The starting design is a nanobody against the toxin CcdB from Xanthomonadaceae, and it sits with all three CDRs and a little of its framework against the target. Every structure and outcome here comes from computation, and none has been checked by experiment.

Target: MSQFCVYANADPASRRAVPCWLNVQSDLIDTVESRVVVPLLPPEQAGPLLTRLMPALPVAGETMVMDTAQITSVPMQMLGPQVANLSSERLLIIEALDFLTHGI

Starting nanobody: EVQLVESGGGLVQPGGSLTLSCAASGSIASINAMAWYRQAPGKKRELVAGISSDGSTNYMDSVKGRFTISRDNAKNSVYLQMNSLRAEDTAVYYCAAYDFRPDGNVYWGQGTLVTVSS

Predicted starting complex, target first:
């Protein structure tokens, strides 16, 4: 599992609400059985407003909203197949995380 | 409207090899990724390997270096080459296809049994 890659949500119970997970954990940090992730939501679930905290990201030809305030740790088994690599969007992602934690 | 048909399971000795195949048919244009899962008796189903439509792959740690997932787009098929098989690889293996769009479906095959035993 690589940083800034997007993985399908492997949990059937939550997949409709959270279709996929964005891995924000650095590749230099190995927590073995878990990863720090941010839910990516369909735009209709996140509302119409795009913000620094909730940027829109392209995922496999779809627009998804990064729900940064819902950052969490999930077991590796929650991560399905990789569906996108968002390394080209890393500045938007990092800005959202910095805004969450520092306000700037 | 996606149908998945697995084949290639069977009985093999430790250290042996098998190739699993999964043929996809139906409305496959929207499929963004395919994967192999496995479920051993009394255990949760777990991702073994995934492959996206652009060829990117991911593997569970215990199979890295032993298993290889690949895709033949002309045949709409996904393969799992399993080498250096161990007893703990014994499971029913399932092919899955993901329509990753927000309201998309996950499609499953019926499974193929792999038994690794002396």

Numbering runs sequentially along each chain, with no antibody scheme. The binder's Ala33 and Ala35 (CDR1) rest on Pro81 in a target loop, while its framework Leu47 lies against Gly80. Asn58 (CDR2) touches target Pro81 and Gln82 and hydrogen-bonds to the backbone of Gly80 and Gln82. In CDR3, Tyr98 meets target Ala8 and Pro81, and Phe100 meets target Ala8 and Val83. Binder Asn32, Pro102 and Val106 touch target Ala60, Pro42 and Arg15, respectively. Each variant is built on and compared with the best design so far, which I call the reference. All substitutions are in the binder.

The first variant is Ser52→Thr in CDR2, where the serine only grazes target Gln82. According to the prediction, it makes the binder far worse at holding the target, and no reliable bound arrangement emerges. Threonine adds just a methyl group, so the position may have very little room, particularly for a branch near the backbone.

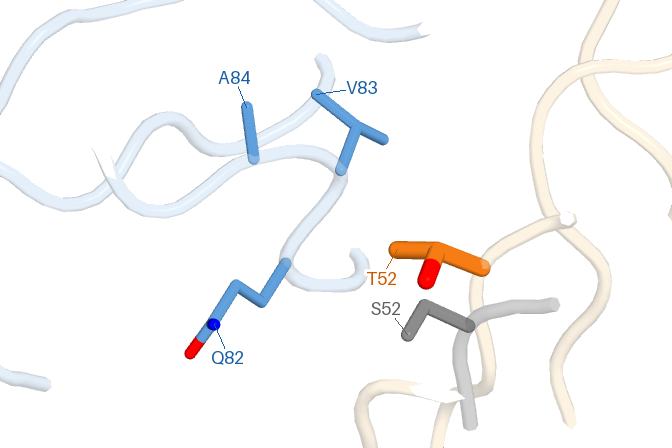
Ser52→Thr, with the old side chain in gray, the new one in orange, and target Gln82, Val83 and Ala84 in blue. Here and below, any dashes link polar atoms that lie close in one sampled model; the description keeps to bonds found in a majority of the models.

Val106→Ile lengthens a CDR3 side chain that leans on target Arg15. The likely effect is that binding gets neither stronger nor weaker, so valine stays. Isoleucine keeps the contact, and the backbone of binder Gly104 gains a hydrogen bond to Arg15, but Asn58 loses its bond to target Gly80. The two changes may cancel.

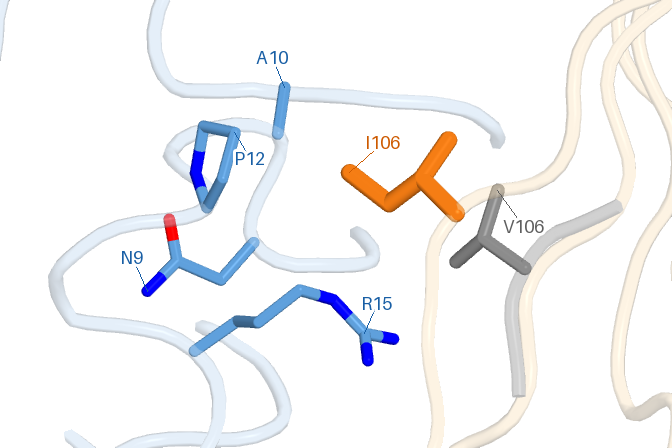
Val106→Ile beside target Asn9, Ala10, Pro12 and Arg15.

Ser52→Gln puts a longer polar side chain where serine brushes target Gln82. Taken on its own, it appears to disfavor predicted binding strongly. The nanobody cannot be placed with any certainty. Glutamine is flexible and has no branch near the backbone, which points to size as the problem.

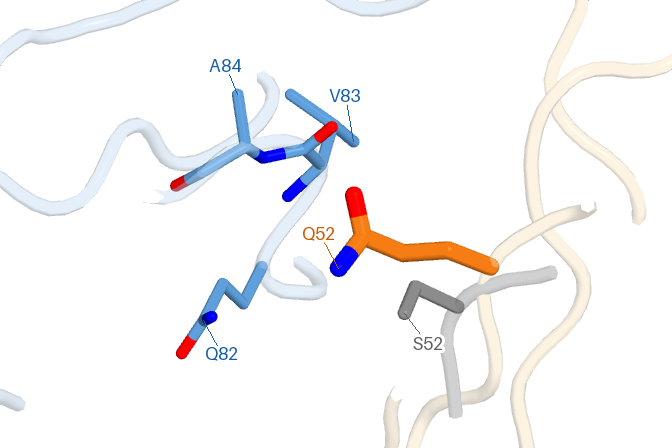
Ser52→Gln near target Gln82, Val83 and Ala84.

Arg101→Ser removes a CDR3 charge that makes only glancing contact with target Glu62. The prediction leaves the binder no better or worse at holding the target, and arginine is retained. Serine finds no lasting partner, so the arginine probably contributes little in this reference.

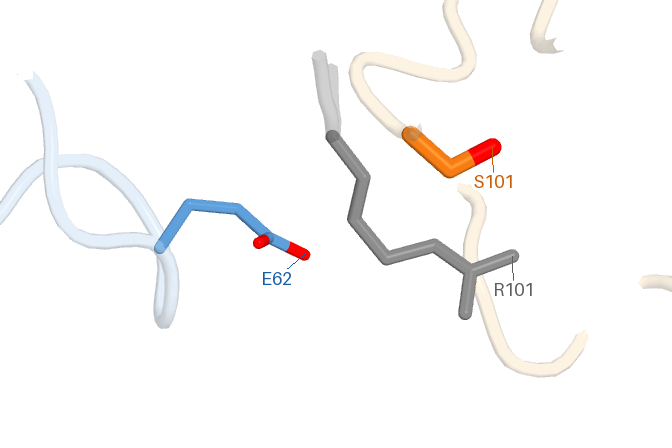
Arg101→Ser with target Glu62.

The next variant pairs Ala35→Phe with Asn58→Trp. The alanine rests on target Pro81, and the asparagine bonds to the backbone on either side of that proline. The likely effect is that binding gets much weaker. There is no trustworthy pose to inspect. Two large rings could crowd the loop, and tryptophan cannot reproduce the amide's hydrogen bonds, but this variant does not separate their effects.

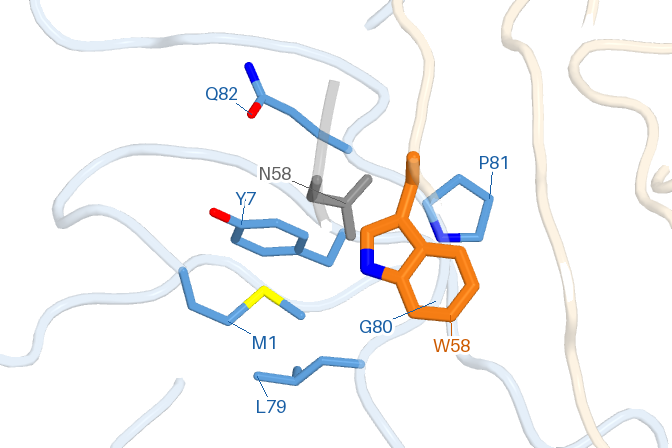
Asn58→Trp with target Met1, Tyr7 and Leu79 through Gln82.

Ser52→Leu offers a hydrophobic side chain in place of serine's faint contact with target Gln82. By itself, it appears to count heavily against binding in the model. Again no dependable complex forms. Three larger residues of different chemistry have now fared alike, which suggests a lack of space.

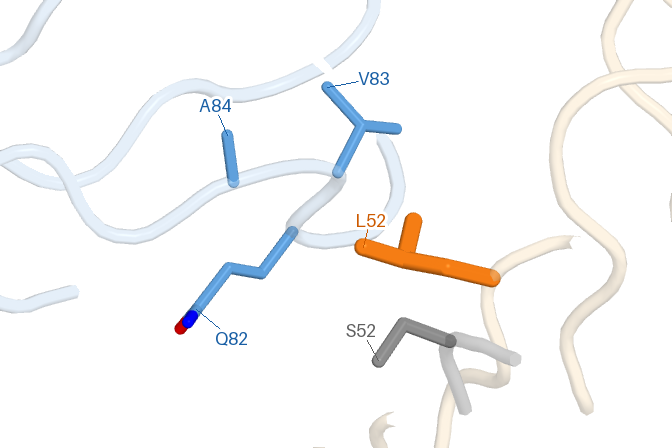
Ser52→Leu alongside target Gln82, Val83 and Ala84.

Ala35→Leu enlarges the side chain resting on target Pro81, this time with Asn58 intact. According to the prediction, the binder becomes far worse at holding the target. Its placement is uncertain, but a reasonable inference is that alanine's methyl group lets the proline approach closely and leucine takes up that space.

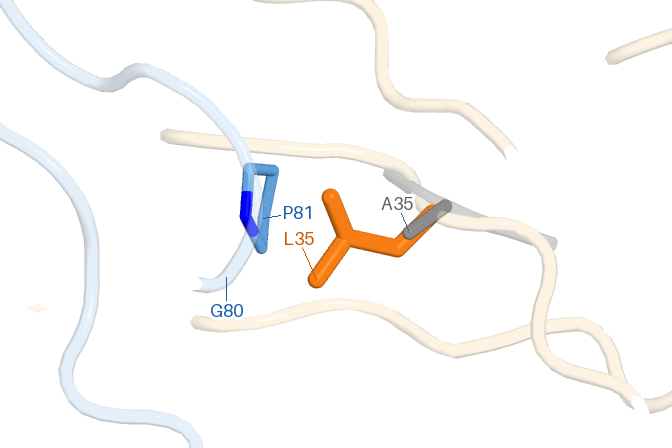
Ala35→Leu near target Gly80 and Pro81, with the variant laid onto the earlier design's pose.

Pro102→Arg and Val106→Leu together alter the CDR3 residues touching target Pro42 and Arg15. Binding is expected to get neither stronger nor weaker, and the reference stands. Arginine makes no consistent contact, while leucine still lies on Arg15. Binder Tyr98 trades target Pro81 for Val83 and a hydrogen bond to the Pro19 backbone. Binder Asn32 also reaches Val83, and Asn58 loses its bond to target Gly80. It looks like a reshuffle with no net benefit.

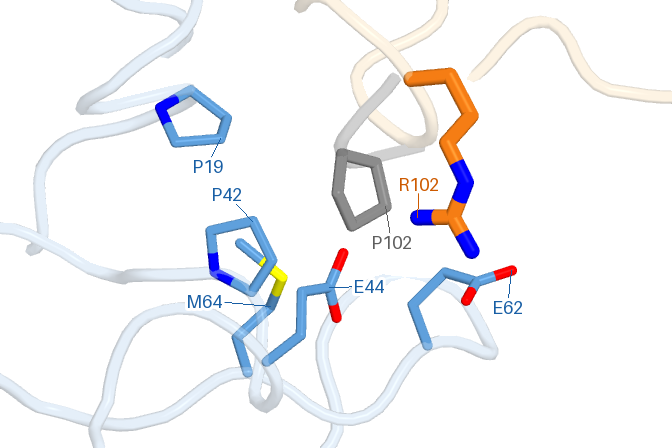
Pro102→Arg among target Pro19, Pro42, Glu44, Glu62 and Met64.

Ala33→Ser adds a hydroxyl to the other alanine on target Pro81. Taken on its own, it appears binding-neutral in the prediction and is not kept. Serine holds the proline contact and hydrogen-bonds to the target's Gln82 backbone, while binder Phe100 picks up target Ala60 and Glu62. The new bond may only repay the cost of taking a hydroxyl out of water.

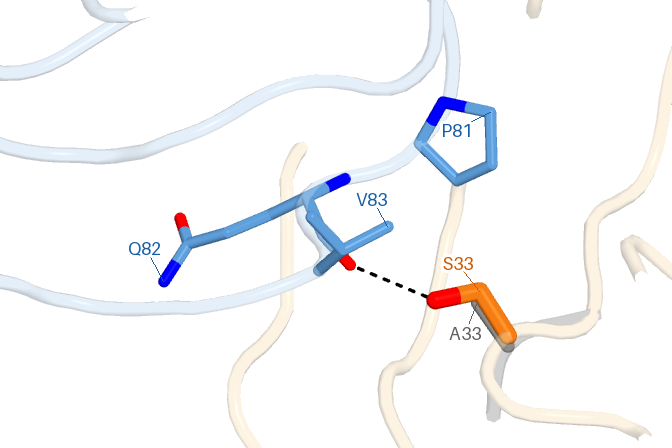
Ala33→Ser against target Pro81, Gln82 and Val83.

Ala33→Val puts a branched hydrocarbon at the same Pro81 contact. The prediction has this binder worse at holding the target. Valine touches both Pro81 and Val83, but binder Asn58 loses its contact with the proline and both backbone hydrogen bonds. Bulk beyond that of serine probably nudges the target loop away from CDR2.

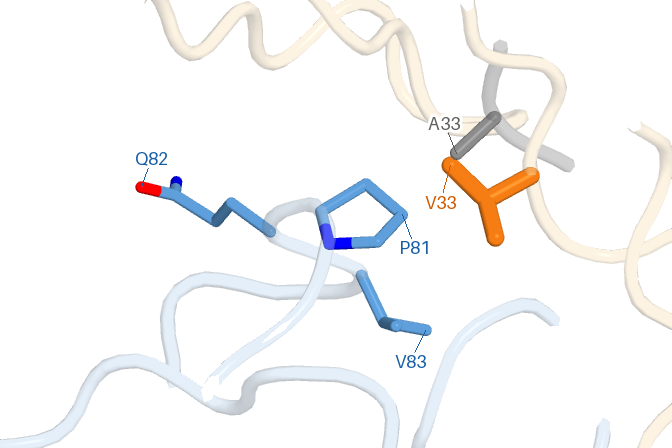
Ala33→Val against target Pro81, Gln82 and Val83.

Gly104→Ala adds a methyl group at a CDR3 position with no stable target contact. The likely effect is that binding gets stronger, and this variant becomes the reference. Alanine settles against target Arg15, binder Phe100 gains target Pro19 and Met64, and binder Arg101 forms a salt bridge with target Glu44. Alanine allows fewer backbone conformations than glycine, so it may steady CDR3 in a shape that helps its neighbors too.

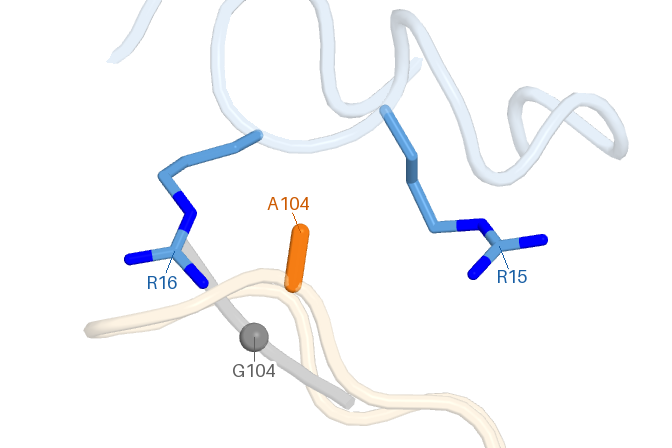
Gly104→Ala near target Arg15 and Arg16, with the old binder laid onto the new pose.

Ser52→Ala and Phe100→Leu come together. In this reference, the serine touches target Val83 and hydrogen-bonds to its backbone, while the phenylalanine covers target Ala8, Pro19, Cys20, Met64 and Val83. Taken as a pair, the substitutions appear to favor predicted binding strongly, and both enter the reference. Alanine still touches Val83, leucine keeps Ala8, Pro19 and Val83, and binder Asn32 loses a hydrogen bond to the backbone of target Ala60. These contacts do not explain the gain. Smaller side chains may let the surfaces seat more comfortably, but neither substitution can be credited alone.

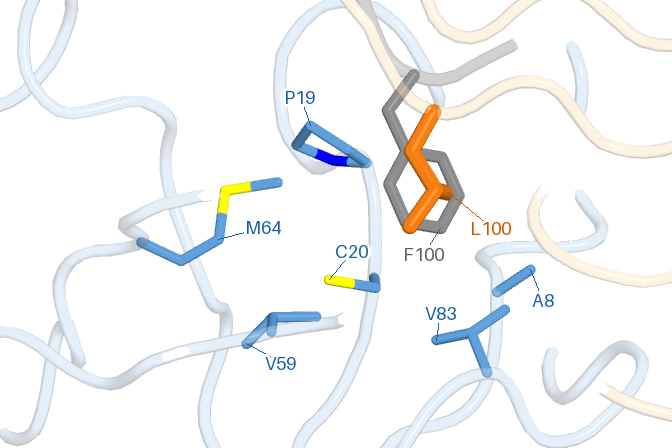
Phe100→Leu among target Ala8, Pro19, Cys20, Val59, Met64 and Val83.

Leu100→Met is combined with Asp103→Trp. The leucine lies on target Ala8, Pro19 and Val83, and the aspartate forms a salt bridge with target Arg16. According to the prediction, the pair makes the binder far worse at holding the target. Methionine touches target Pro19 and Cys20, tryptophan spreads over Pro19, Glu62 and Met64, and binder Asn58 regains target Pro81. That packing apparently fails to make up for the lost salt bridge, the lost Ala8 and Val83 contacts, or both.

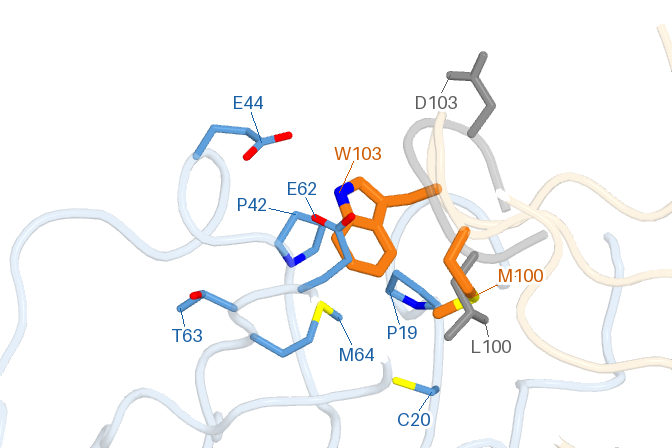
Leu100→Met and Asp103→Trp with target residues including Pro19, Cys20, Glu62 and Met64.

Ala35→Tyr places a phenol ring where alanine meets target Pro81. Binding is likely to get much weaker. Tyrosine touches Pro81 and Gln82 and bonds to the latter's backbone, and binder Asn32 gains hydrogen bonds to target Ala60 and Glu62. However, binder Ala33 and Ala52 come off target Pro81 and Val83, and Leu47 slides from target Gly80 to Pro81. The ring seems to win its contacts by displacing the binder, consistent with the other large residues tried here.

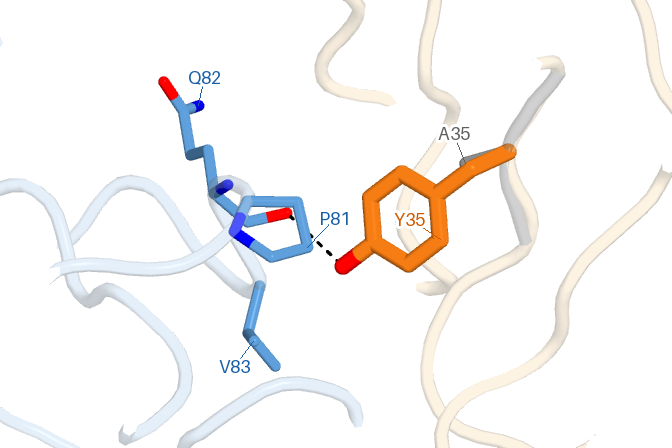
Ala35→Tyr by target Pro81, Gln82 and Val83, with the old binder laid onto the new pose.

Asp99→Thr changes a CDR3 residue that has no persistent contact with the target. Taken on its own, it appears to favor binding in the model, and it joins the reference. Threonine has no such contact either, so direct interactions offer no explanation. Removing a charge or adding a branched side chain might help CDR3 hold its shape.

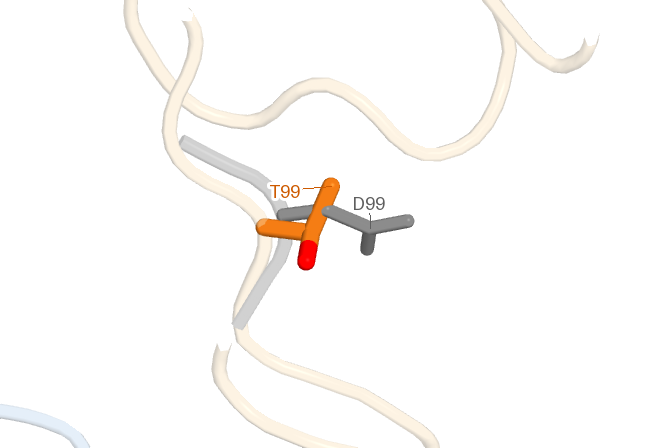
Asp99→Thr, with no target residue close enough to be drawn.

Thr99→Asp with Ala104→Gly restores two starting residues. The threonine stays clear of the target, while the alanine now touches target Arg15 and Pro19. The prediction makes this binder far worse at holding the target. Neither restored residue keeps a steady contact, and binder Arg101 loses its salt bridge to target Glu44 and its packing on Glu62 and Met64. Binder Asn32 and Asn58 gain contacts with target Ala60 and Pro81, evidently too little to compensate. This fits the idea that one or both positions help organize CDR3.

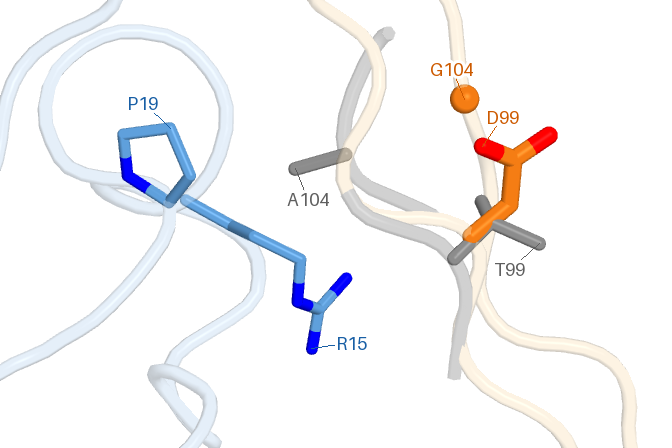
Ala104→Gly and Thr99→Asp with target Arg15 and Pro19.

Ser56→Tyr and Asn58→Ser both lie in CDR2. Ser56 hydrogen-bonds to target Gln82, while Asn58 by now only skims Pro81 and Gln82. The likely effect is that binding gets weaker. Tyrosine lies against Gln82 without the hydrogen bond, and the new serine has no regular partner. Binder Ala52 loses target Val83, although Leu100 gains target Cys20. The missing bond or a shift of CDR2 could be responsible, and either substitution may contribute.

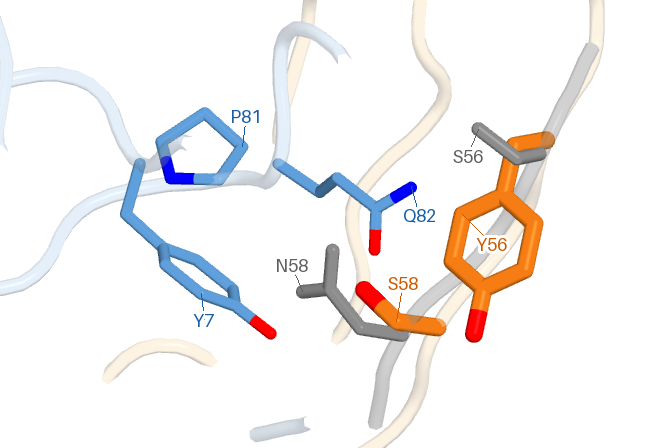
Ser56→Tyr and Asn58→Ser near target Tyr7, Pro81 and Gln82.

The best design overall carries Ser52→Ala, Asp99→Thr, Phe100→Leu and Gly104→Ala. It is predicted to bind far better than the start, and its interface is modelled with confidence.

Final nanobody: EVQLVESGGGLVQPGGSLTLSCAASGSIASINAMAWYRQAPGKKRELVAGIASDGSTNYMDSVKGRFTISRDNAKNSVYLQMNSLRAEDTAVYYCAAYTLRPDANVYWGQGTLVTVSS

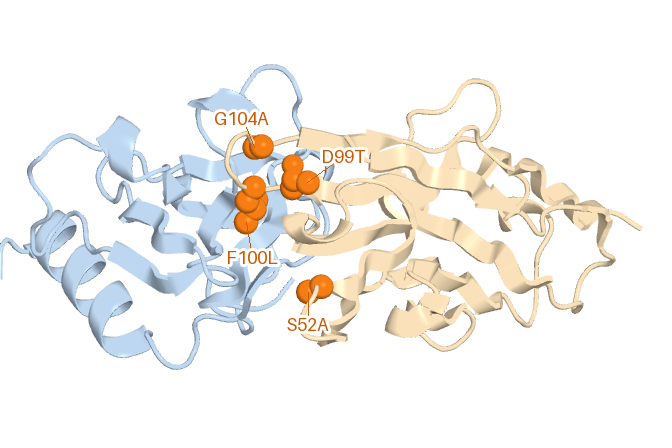
The whole final complex, with the target in pale blue, the binder in pale orange, and side chains that differ from the start as orange spheres.

Against this target, the predictions favor small side chains facing the stretch from Gly80 to Val83. Binder Ala33 and Ala35 sit on target Pro81 and Ala52 on Val83, flanked by Leu47 on target Gly80 and a hydrogen bond from Ser56 to target Gln82. Serine is tolerated at binder position 33, but valine there is disfavored, and every variant that enlarges position 35 or 52 fares far worse.

In CDR3, they favor hydrophobic packing, with Tyr98 on target Ala8, Ala10 and Pro81, and Leu100 on target Pro19, Met64 and Val83. Next to these, binder Arg101 pairs with target Glu44 and Glu62. Alanine is preferred to glycine at position 104, against target Arg15 and Pro19, and threonine to aspartate at 99. Position 106 seems content with valine, isoleucine or leucine on target Arg15. The main thing they argue against is adding bulk for the sake of new contacts when it costs the close fit around the target's Pro81.